User: The target is a bacterial acyltransferase, with this sequence: MSNLLKEIHYQFRFALPIWFFLLLMNFLPDIGPIIRLRGLLISLFLPGRPKKLLIGRDVTLLSINKLRLGKDVYIAKGCWLNAVGGITFEDEVILAPYVVMSSTNHGFKDGSVKRGGSHPAPIVIKYGTWIAAHSVIAAGTIVGKGNIIGANSVVTKNTPDNVIMAGLPAKVVKDRVDNPSSISSKHDVVVK

The starting minibinder is: SIEKAAQLARRAFLEAESEQERDRLIDEIIDEVYRVFEAAGDEDNQDIAILQIGMRIFEKVILN

The predicted pose of the binder on its target:
């Protein structure tokens, strides 16, 4: 009993202040320096203390002990990531607003999802991939490097490297090629 | 030290004049965090240090 009370006090003294700091950062505007500061503060609690992390407002990160982020990752406003089955981003991954990833599925037993249990499966987003707004990545999916996942897409299967994916379910639309040096932009996918 | 990390954070977020300078300073903050962890030694002291660094950074940058 005394040891239990001391453990509760420790959690209250340290866990709640940390949670409170993260909550307070959500009240601040979603502008460049604040996004960077939010990323810095959150990175202190992530495995590997990822460098140059950018985090927008209203981001939810579940099971953060299983969330592995590379350098220079941006997770924009409203993204919801459940890493219970593992989520890994390689370097320079960008999530546009409201991207959803859950690294678990539910089974069915006796015709009911409540009886089938949780079936975690890892998600990996490889180097340099851009996932546009409102897209969903299914559990157990490896998204190849250098991809563009078009807005409102649902990716349910592994993707090749350097492709543009779109749709529900997402399909390869075409190869993604680097912009010419005289015209360097990814605006035509995001803006639309 | 914890105070050095917080001073670097003030420079990065309140005083830096370019994105490149801010990014460099933030890299220094992370390096300083690892130095504080090395000095703290065990897991319990590292957990305390994480809280202290976060609180000092928030105070220095937001509360001023």
């Amino acid at each position: 009993m005394s040891n239990l009370l001391k453990e509760i006090h420790y959690q209250f003294r340290f866990a709640l202040p940390i949670w409170f700091f993260l909550l307070l950062m959500n009240f601040l505007p979603d502008i460049g320096p604040i996004i960077r500061l939010r990323g810095l503060l959150i990175s202190l609690f992530l495995p590997g203390r990822p460098k140059k992390l950018l985090i927008g407002r209203d981001v939810t990160l579940l099971s953060i002990n299983k969330l592995r982020l590379g350098k220079d990752v941006y997770i924009a406003k409203g993204c919801w990531l459940n890493a219970v089955g593992g989520i890994t981003f390689e370097d320079e991954v960008i999530l546009a607003p409201y991207v959803v990833m859950s690294s678990t599925n539910h089974g069915f037993k006796d015709g009911s999802v409540k009886r089938g249990g949780s079936h975690p499966a890892p998600i990996v987003i490889k180097y340099g991939t851009w996932i546009a707004a409102h897209s969903v990545i299914a559990a157990g999916t490896i998204v190849g490097k250098g991809n563009i996942i078009g807005a409102n897409s649902v990716v349910t299967k592994n993707t090749p490297d350097n492709v543009i994916m779109a749709g529900l379910p997402a399909k390869v639309v075409k190869d993604r090629v680097d912009n010419p040096s005289s015209i360097s932009s990814k605006h035509d996918v995001v803006v639309k | 030290s914890i105070e050095k990390a917080a001073q670097l954070a003030r420079r990065a977020f309140l005083e830096a004049e370019s994105e490149q300078e801010r990014d460099r300073l933030i890299d220094e903050i992370i390096d300083e965090v690892y130095r504080v962890f090395e000095a703290a030694g065990d897991e319990d002291n590292q957990d305390i240090a994480i809280l202290q660094i976060g609180m000092r950074i928030f105070e220095k940058v937001i509360l001023n």

What is the site like?

Expert: It is a mostly helical, hydrophobic surface that includes target F21, L24, L37, L40, L41, L44 and F45, with basic residues such as R36 and R49 alongside. All structures and binding outcomes here are computed, not measured. Each trial is compared with the parent, the best design so far.

User: Binder I30, in helix 2, rests against target L40. Does I30Y bind more tightly or more loosely than the parent?

Expert: More tightly, by prediction, so it is kept. Y30 touches target L40, S43 and K51, and hydrogen-bonds to S43 and the P50 backbone. Binder E19 also gains a salt bridge to target R36. The ring probably fills space that isoleucine cannot reach.

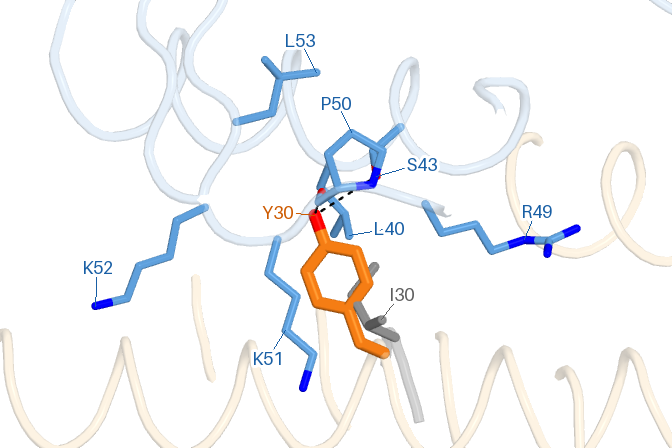
I30Y is shown with the old side chain gray, the new one orange, and target residues including L40, S43, P50 and K51 blue. The close-ups each come from a single predicted structure, whose polar contacts are dashed; some don't hold up in repeat predictions, and the text doesn't count them.

User: Binder F58, in helix 3, contacts target L24 and M25. Does F58N bind less or more avidly?

Expert: Far less avidly in the prediction, so F58 stays. No reliable bound arrangement emerges. A small amide is likely a poor substitute for a ring on this greasy patch.

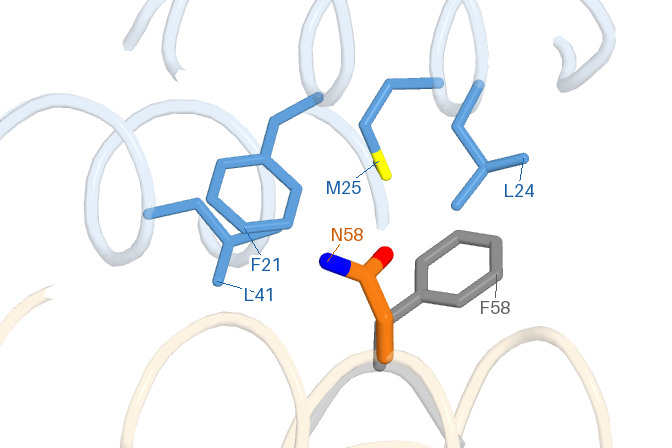
F58N is shown with target F21, L24, M25 and L41.

User: Binder V33, in helix 2, touches target L44. Tell me if V33M compromises binding.

Expert: Yes, predicted binding is compromised, and V33 stays. Methionine still touches target L44, so the contacts do not explain the loss.

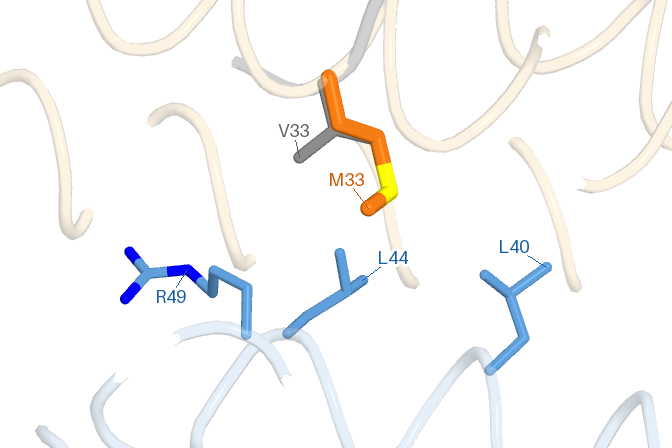
V33M is shown with target L40, L44 and R49.

User: Binder G54, in helix 3, only grazes target F21, L41 and L44. What's the outcome of G54W?

Expert: A large reduction in predicted binding, so the edit is dropped. The binder can no longer be placed with confidence. Glycine probably lets the helix lie close to the target, leaving no room for tryptophan.

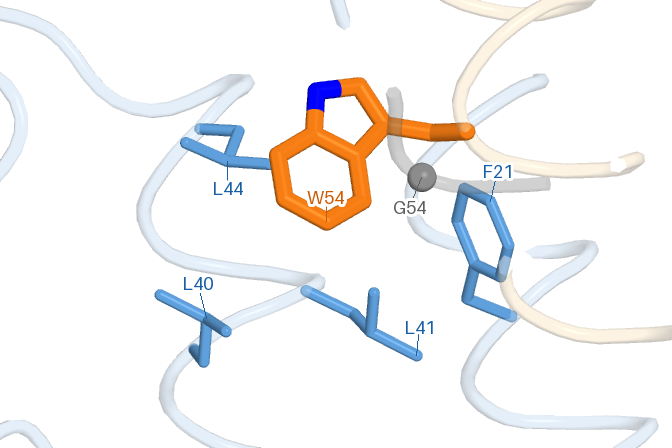
G54W is shown with target F21, L40, L41 and L44.

User: Back at binder F58, against target L24 and M25, state how F58D alters the interaction.

Expert: The modelled interaction is greatly diminished, and F58 remains. As with asparagine, no convincing complex forms. Aspartate likely gives up the same hydrophobic contact, and its charge is costly to bury.

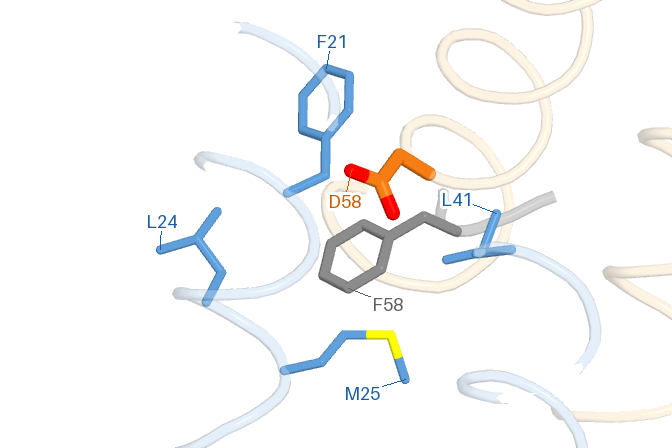
F58D is shown with target F21, L24, M25 and L41.

User: Binder I50, in helix 3, lies against target L44 and F45. Is binding tighter or looser with I50L?

Expert: It is predicted to be tighter, making this the parent. L50 contacts target F45, and binder E43 gains a hydrogen bond to target H9. Leucine suits helices better than isoleucine and may seat this one more comfortably.

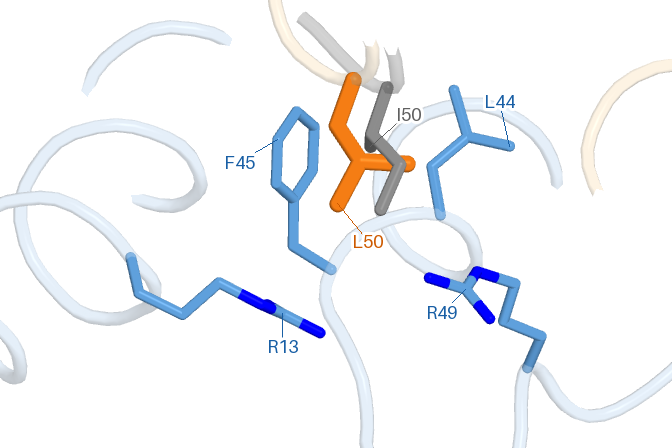
I50L is shown with target R13, L44, F45 and R49.

User: Binder Y30 touches target L40 and K51 and hydrogen-bonds to S43 and the P50 backbone. Is Y30F less or more avid?

Expert: More avid, as computed, and it is carried forward. F30 contacts target L40, R49 and K51 without either hydrogen bond. This suggests that tyrosine's benefit comes from its ring rather than its hydroxyl.

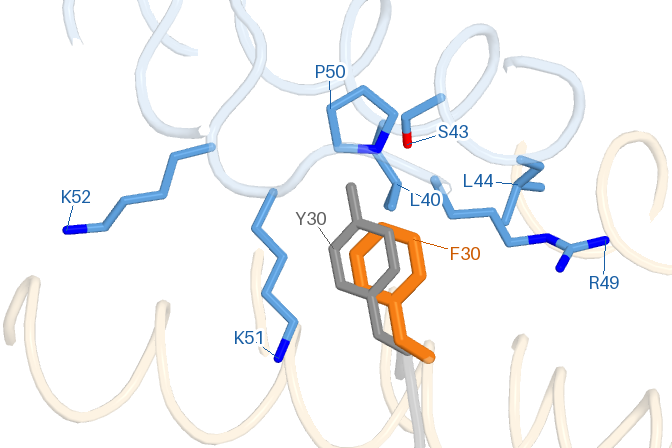
Y30F is shown with target L40, S43, R49, P50 and K51.

User: Binder D23, in helix 2, forms salt bridges with target R36 and K52. Does D23V compromise binding?

Expert: Yes, predicted binding is severely compromised, so D23 stays. Valine touches target K52 but makes neither bridge. Binder D27 also loses its bridge to target K51, and binder D47 its contact with target R13. The acid probably helps hold the binder in register along this basic edge.

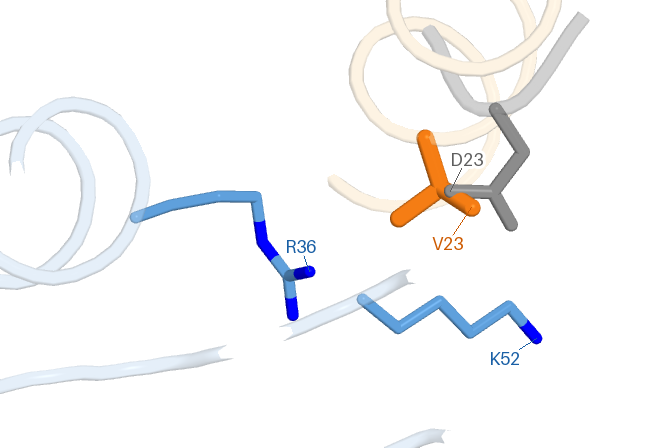
D23V is shown with target R36 and K52.

User: Binder E43, in helix 3, touches and hydrogen-bonds to target H9. What's the outcome of E43L?

Expert: A large predicted reduction, and the edit is discarded. There is no dependable complex to inspect, but a greasy side chain may be poorly tolerated at this polar spot.

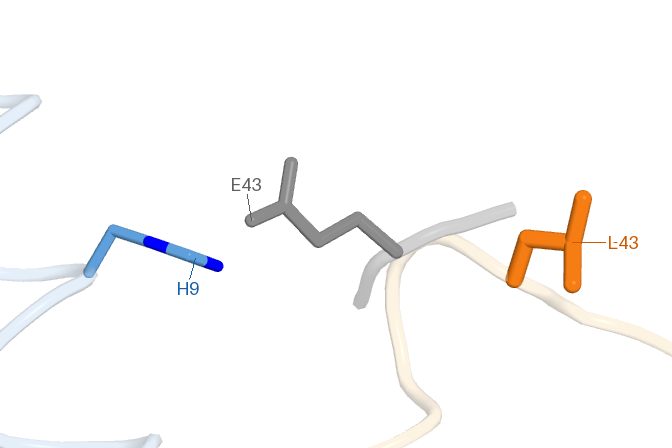
E43L is shown with target H9.

User: Binder M55, in helix 3, sits against target F20 and F21. How does M55I alter the interaction?

Expert: It leaves the predicted strength about the same, so M55 stays. I55 touches only target F21, while binder L51 shifts from target P17 and F45 to F21. One hydrophobic arrangement seems to substitute for another.

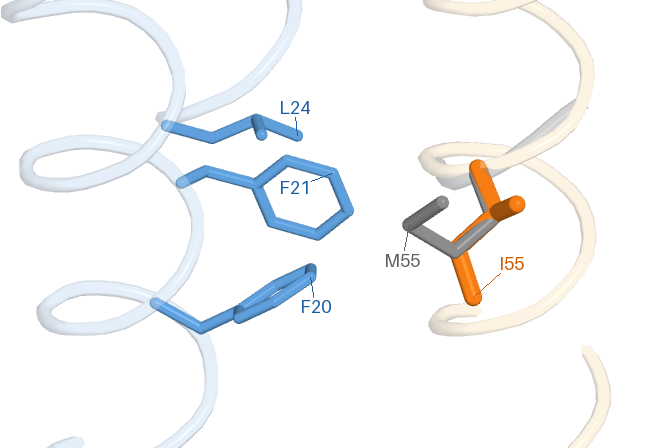
M55I is shown with target F20, F21 and L24.

User: Returning to binder E43 and its hydrogen bond to target H9, does E43S bind more tightly or more loosely?

Expert: Neither; it is expected to bind about as well, and the parent stands. Serine hardly reaches target H9, so the bond looks dispensable. Leucine's penalty therefore more likely reflects its nonpolar bulk than the missing bond.

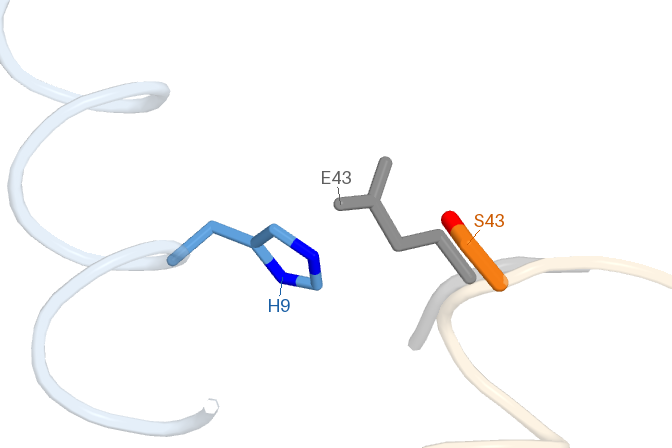
E43S is shown with target H9.

User: Binder L51, in helix 3, contacts target P17 and F45. Does L51F bind less or more avidly?

Expert: More avidly, by prediction, and it joins the parent. F51 lies against target F20 and F21 instead, where its ring probably benefits from aromatic neighbours.

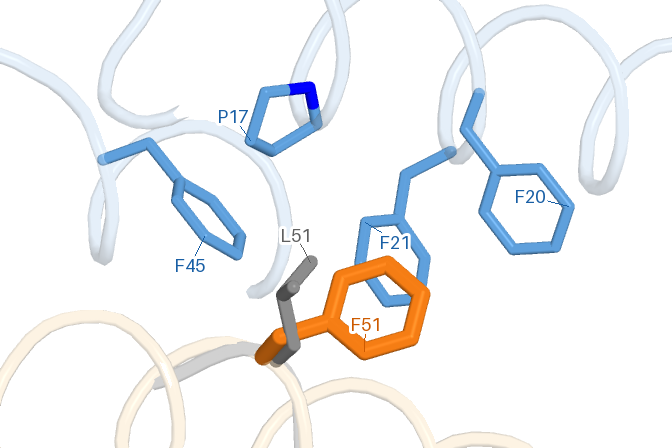
L51F is shown with target P17, F20, F21 and F45.

User: In this parent, binder L50 touches target L44 and F45. Tell me if L50R compromises binding.

Expert: No, predicted binding is about the same, and L50 is retained. Arginine contacts target R13 and F45 and hydrogen-bonds to the L44 backbone, while binder I53 picks up target L44. These gains may be offset by repulsion from target R13 and R49 and the loss of binder D27's bridge to target K51.

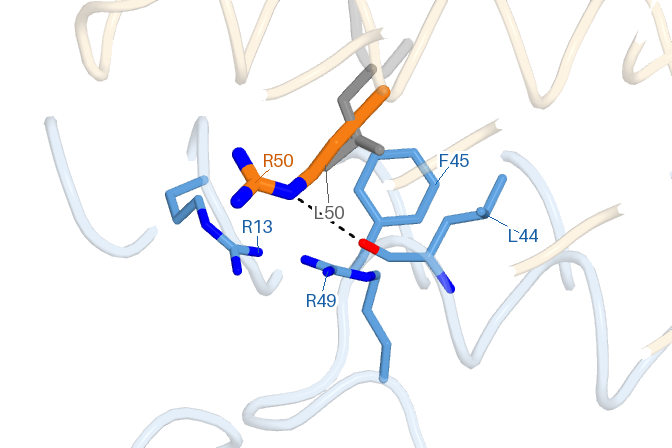
L50R is shown with target R13, L44, F45 and R49.

User: Binder V61, late in helix 3, meets target L37. What's the outcome of V61L?

Expert: A reduction in computed binding, so V61 stays. Leucine still meets target L37, and binder L50 gains contact with target R13, but binder R22 comes near the like charge of target R36. The extra bulk may nudge the binder into a less favorable position.

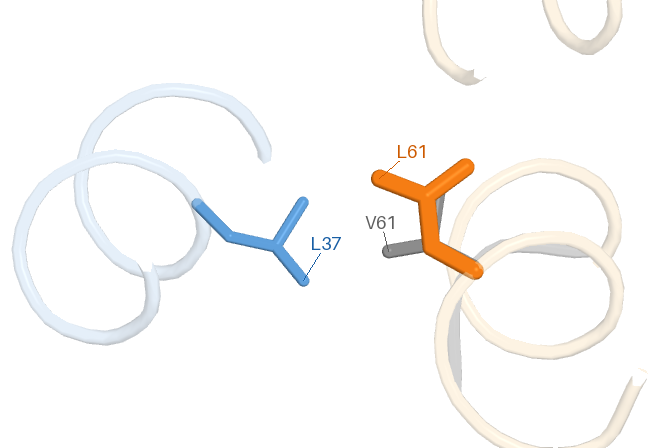
V61L is shown with target L37.

User: Binder G54 still just brushes target F21, L41 and L44. State how G54W alters the interaction in the current parent.

Expert: The predicted interaction is again greatly diminished, and glycine stays. With no credible placement in either background, crowding looks like a property of the position.

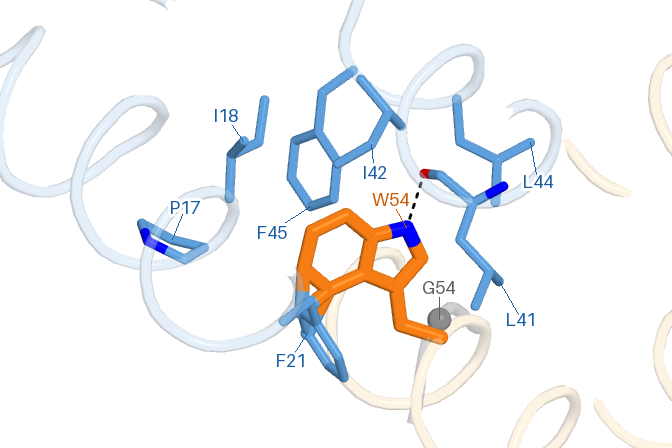
G54W is shown with target P17, F21, L41, L44 and F45.

User: Binder Y34, in helix 2, has no consistent target contact in this parent. Is binding tighter or looser with Y34D?

Expert: Tighter, as modelled, and the edit is kept. D34 forms a salt bridge with target R49, the likely source of the gain. Binder R22 and I29 also gain contacts with target R36 and L40 respectively, while binder E43 loses its hydrogen bond to target H9.

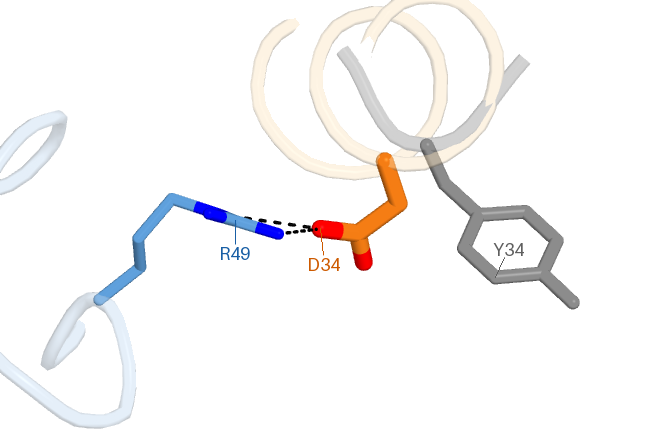
Y34D is shown with target R49.

User: Binder R22, in helix 2, now leans on target R36. Is R22L less or more avid?

Expert: About equally avid in the prediction, so the parent is unchanged. Leucine also touches target R36, which suggests that removing the positive charge is not enough to help.

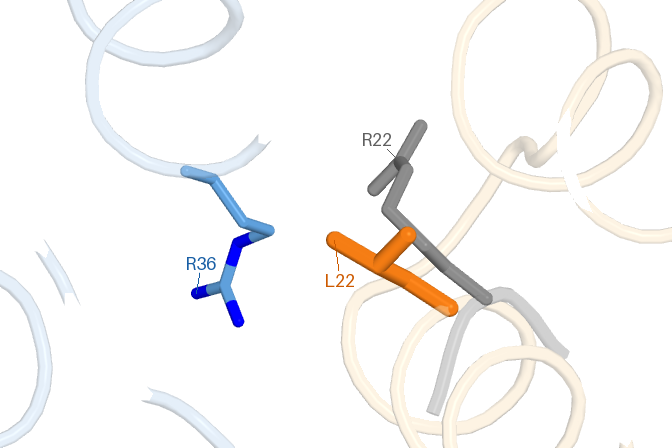
R22L is shown with target R36.

User: With binder R22 still against target R36, does R22Y compromise binding?

Expert: It doesn't; it strengthens predicted binding and is kept. Tyrosine contacts the same target residue, so the contacts alone do not explain the gain. An aromatic face may suit arginine's flat, charged group better than leucine or another arginine does.

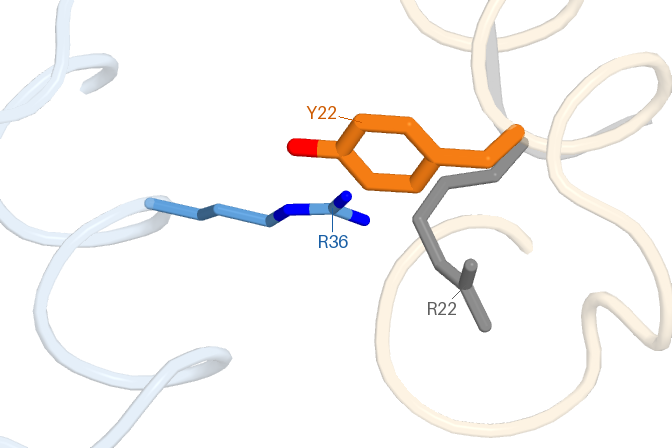
R22Y is shown with target R36.

User: Which design is best overall?

Expert: The one carrying R22Y, I30F, Y34D, I50L and L51F, which is predicted to bind far better than the start and has a confidently modelled interface. Its sequence is: SIEKAAQLARRAFLEAESEQEYDRLIDEIFDEVDRVFEAAGDEDNQDIALFQIGMRIFEKVILN

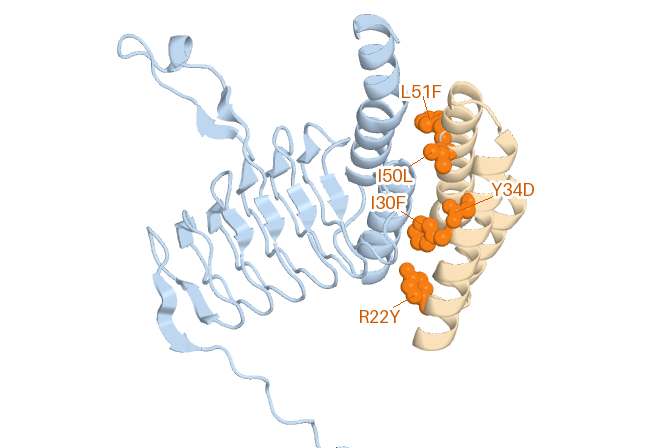
The final complex is shown with the target pale blue, the binder pale orange, and side chains that differ from the start as orange spheres.

User: What does this target want from a binder?

Expert: The predictions favor a hydrophobic core with an acidic border. In the core, they favor binder rings at F30 against target L40 and K51, F51 against target F20 and F21, and F58 against target L24, M25 and L41. Binder L50 covers target F45, and binder F13, I29, M55, I57 and I62 complete the nonpolar face.

At the border, they favor binder E19, D23, D27 and D34 paired with target R36, K52, K51 and R49 respectively, though only positions 23 and 34 are tested directly. Tyrosine is preferred at binder position 22, beside target R36.

They favor keeping binder G54, V33 and V61 small and position 43 polar. The edits to avoid most are tryptophan at 54, small polar or acidic residues at 58, valine in place of the acid at 23, and leucine at 43.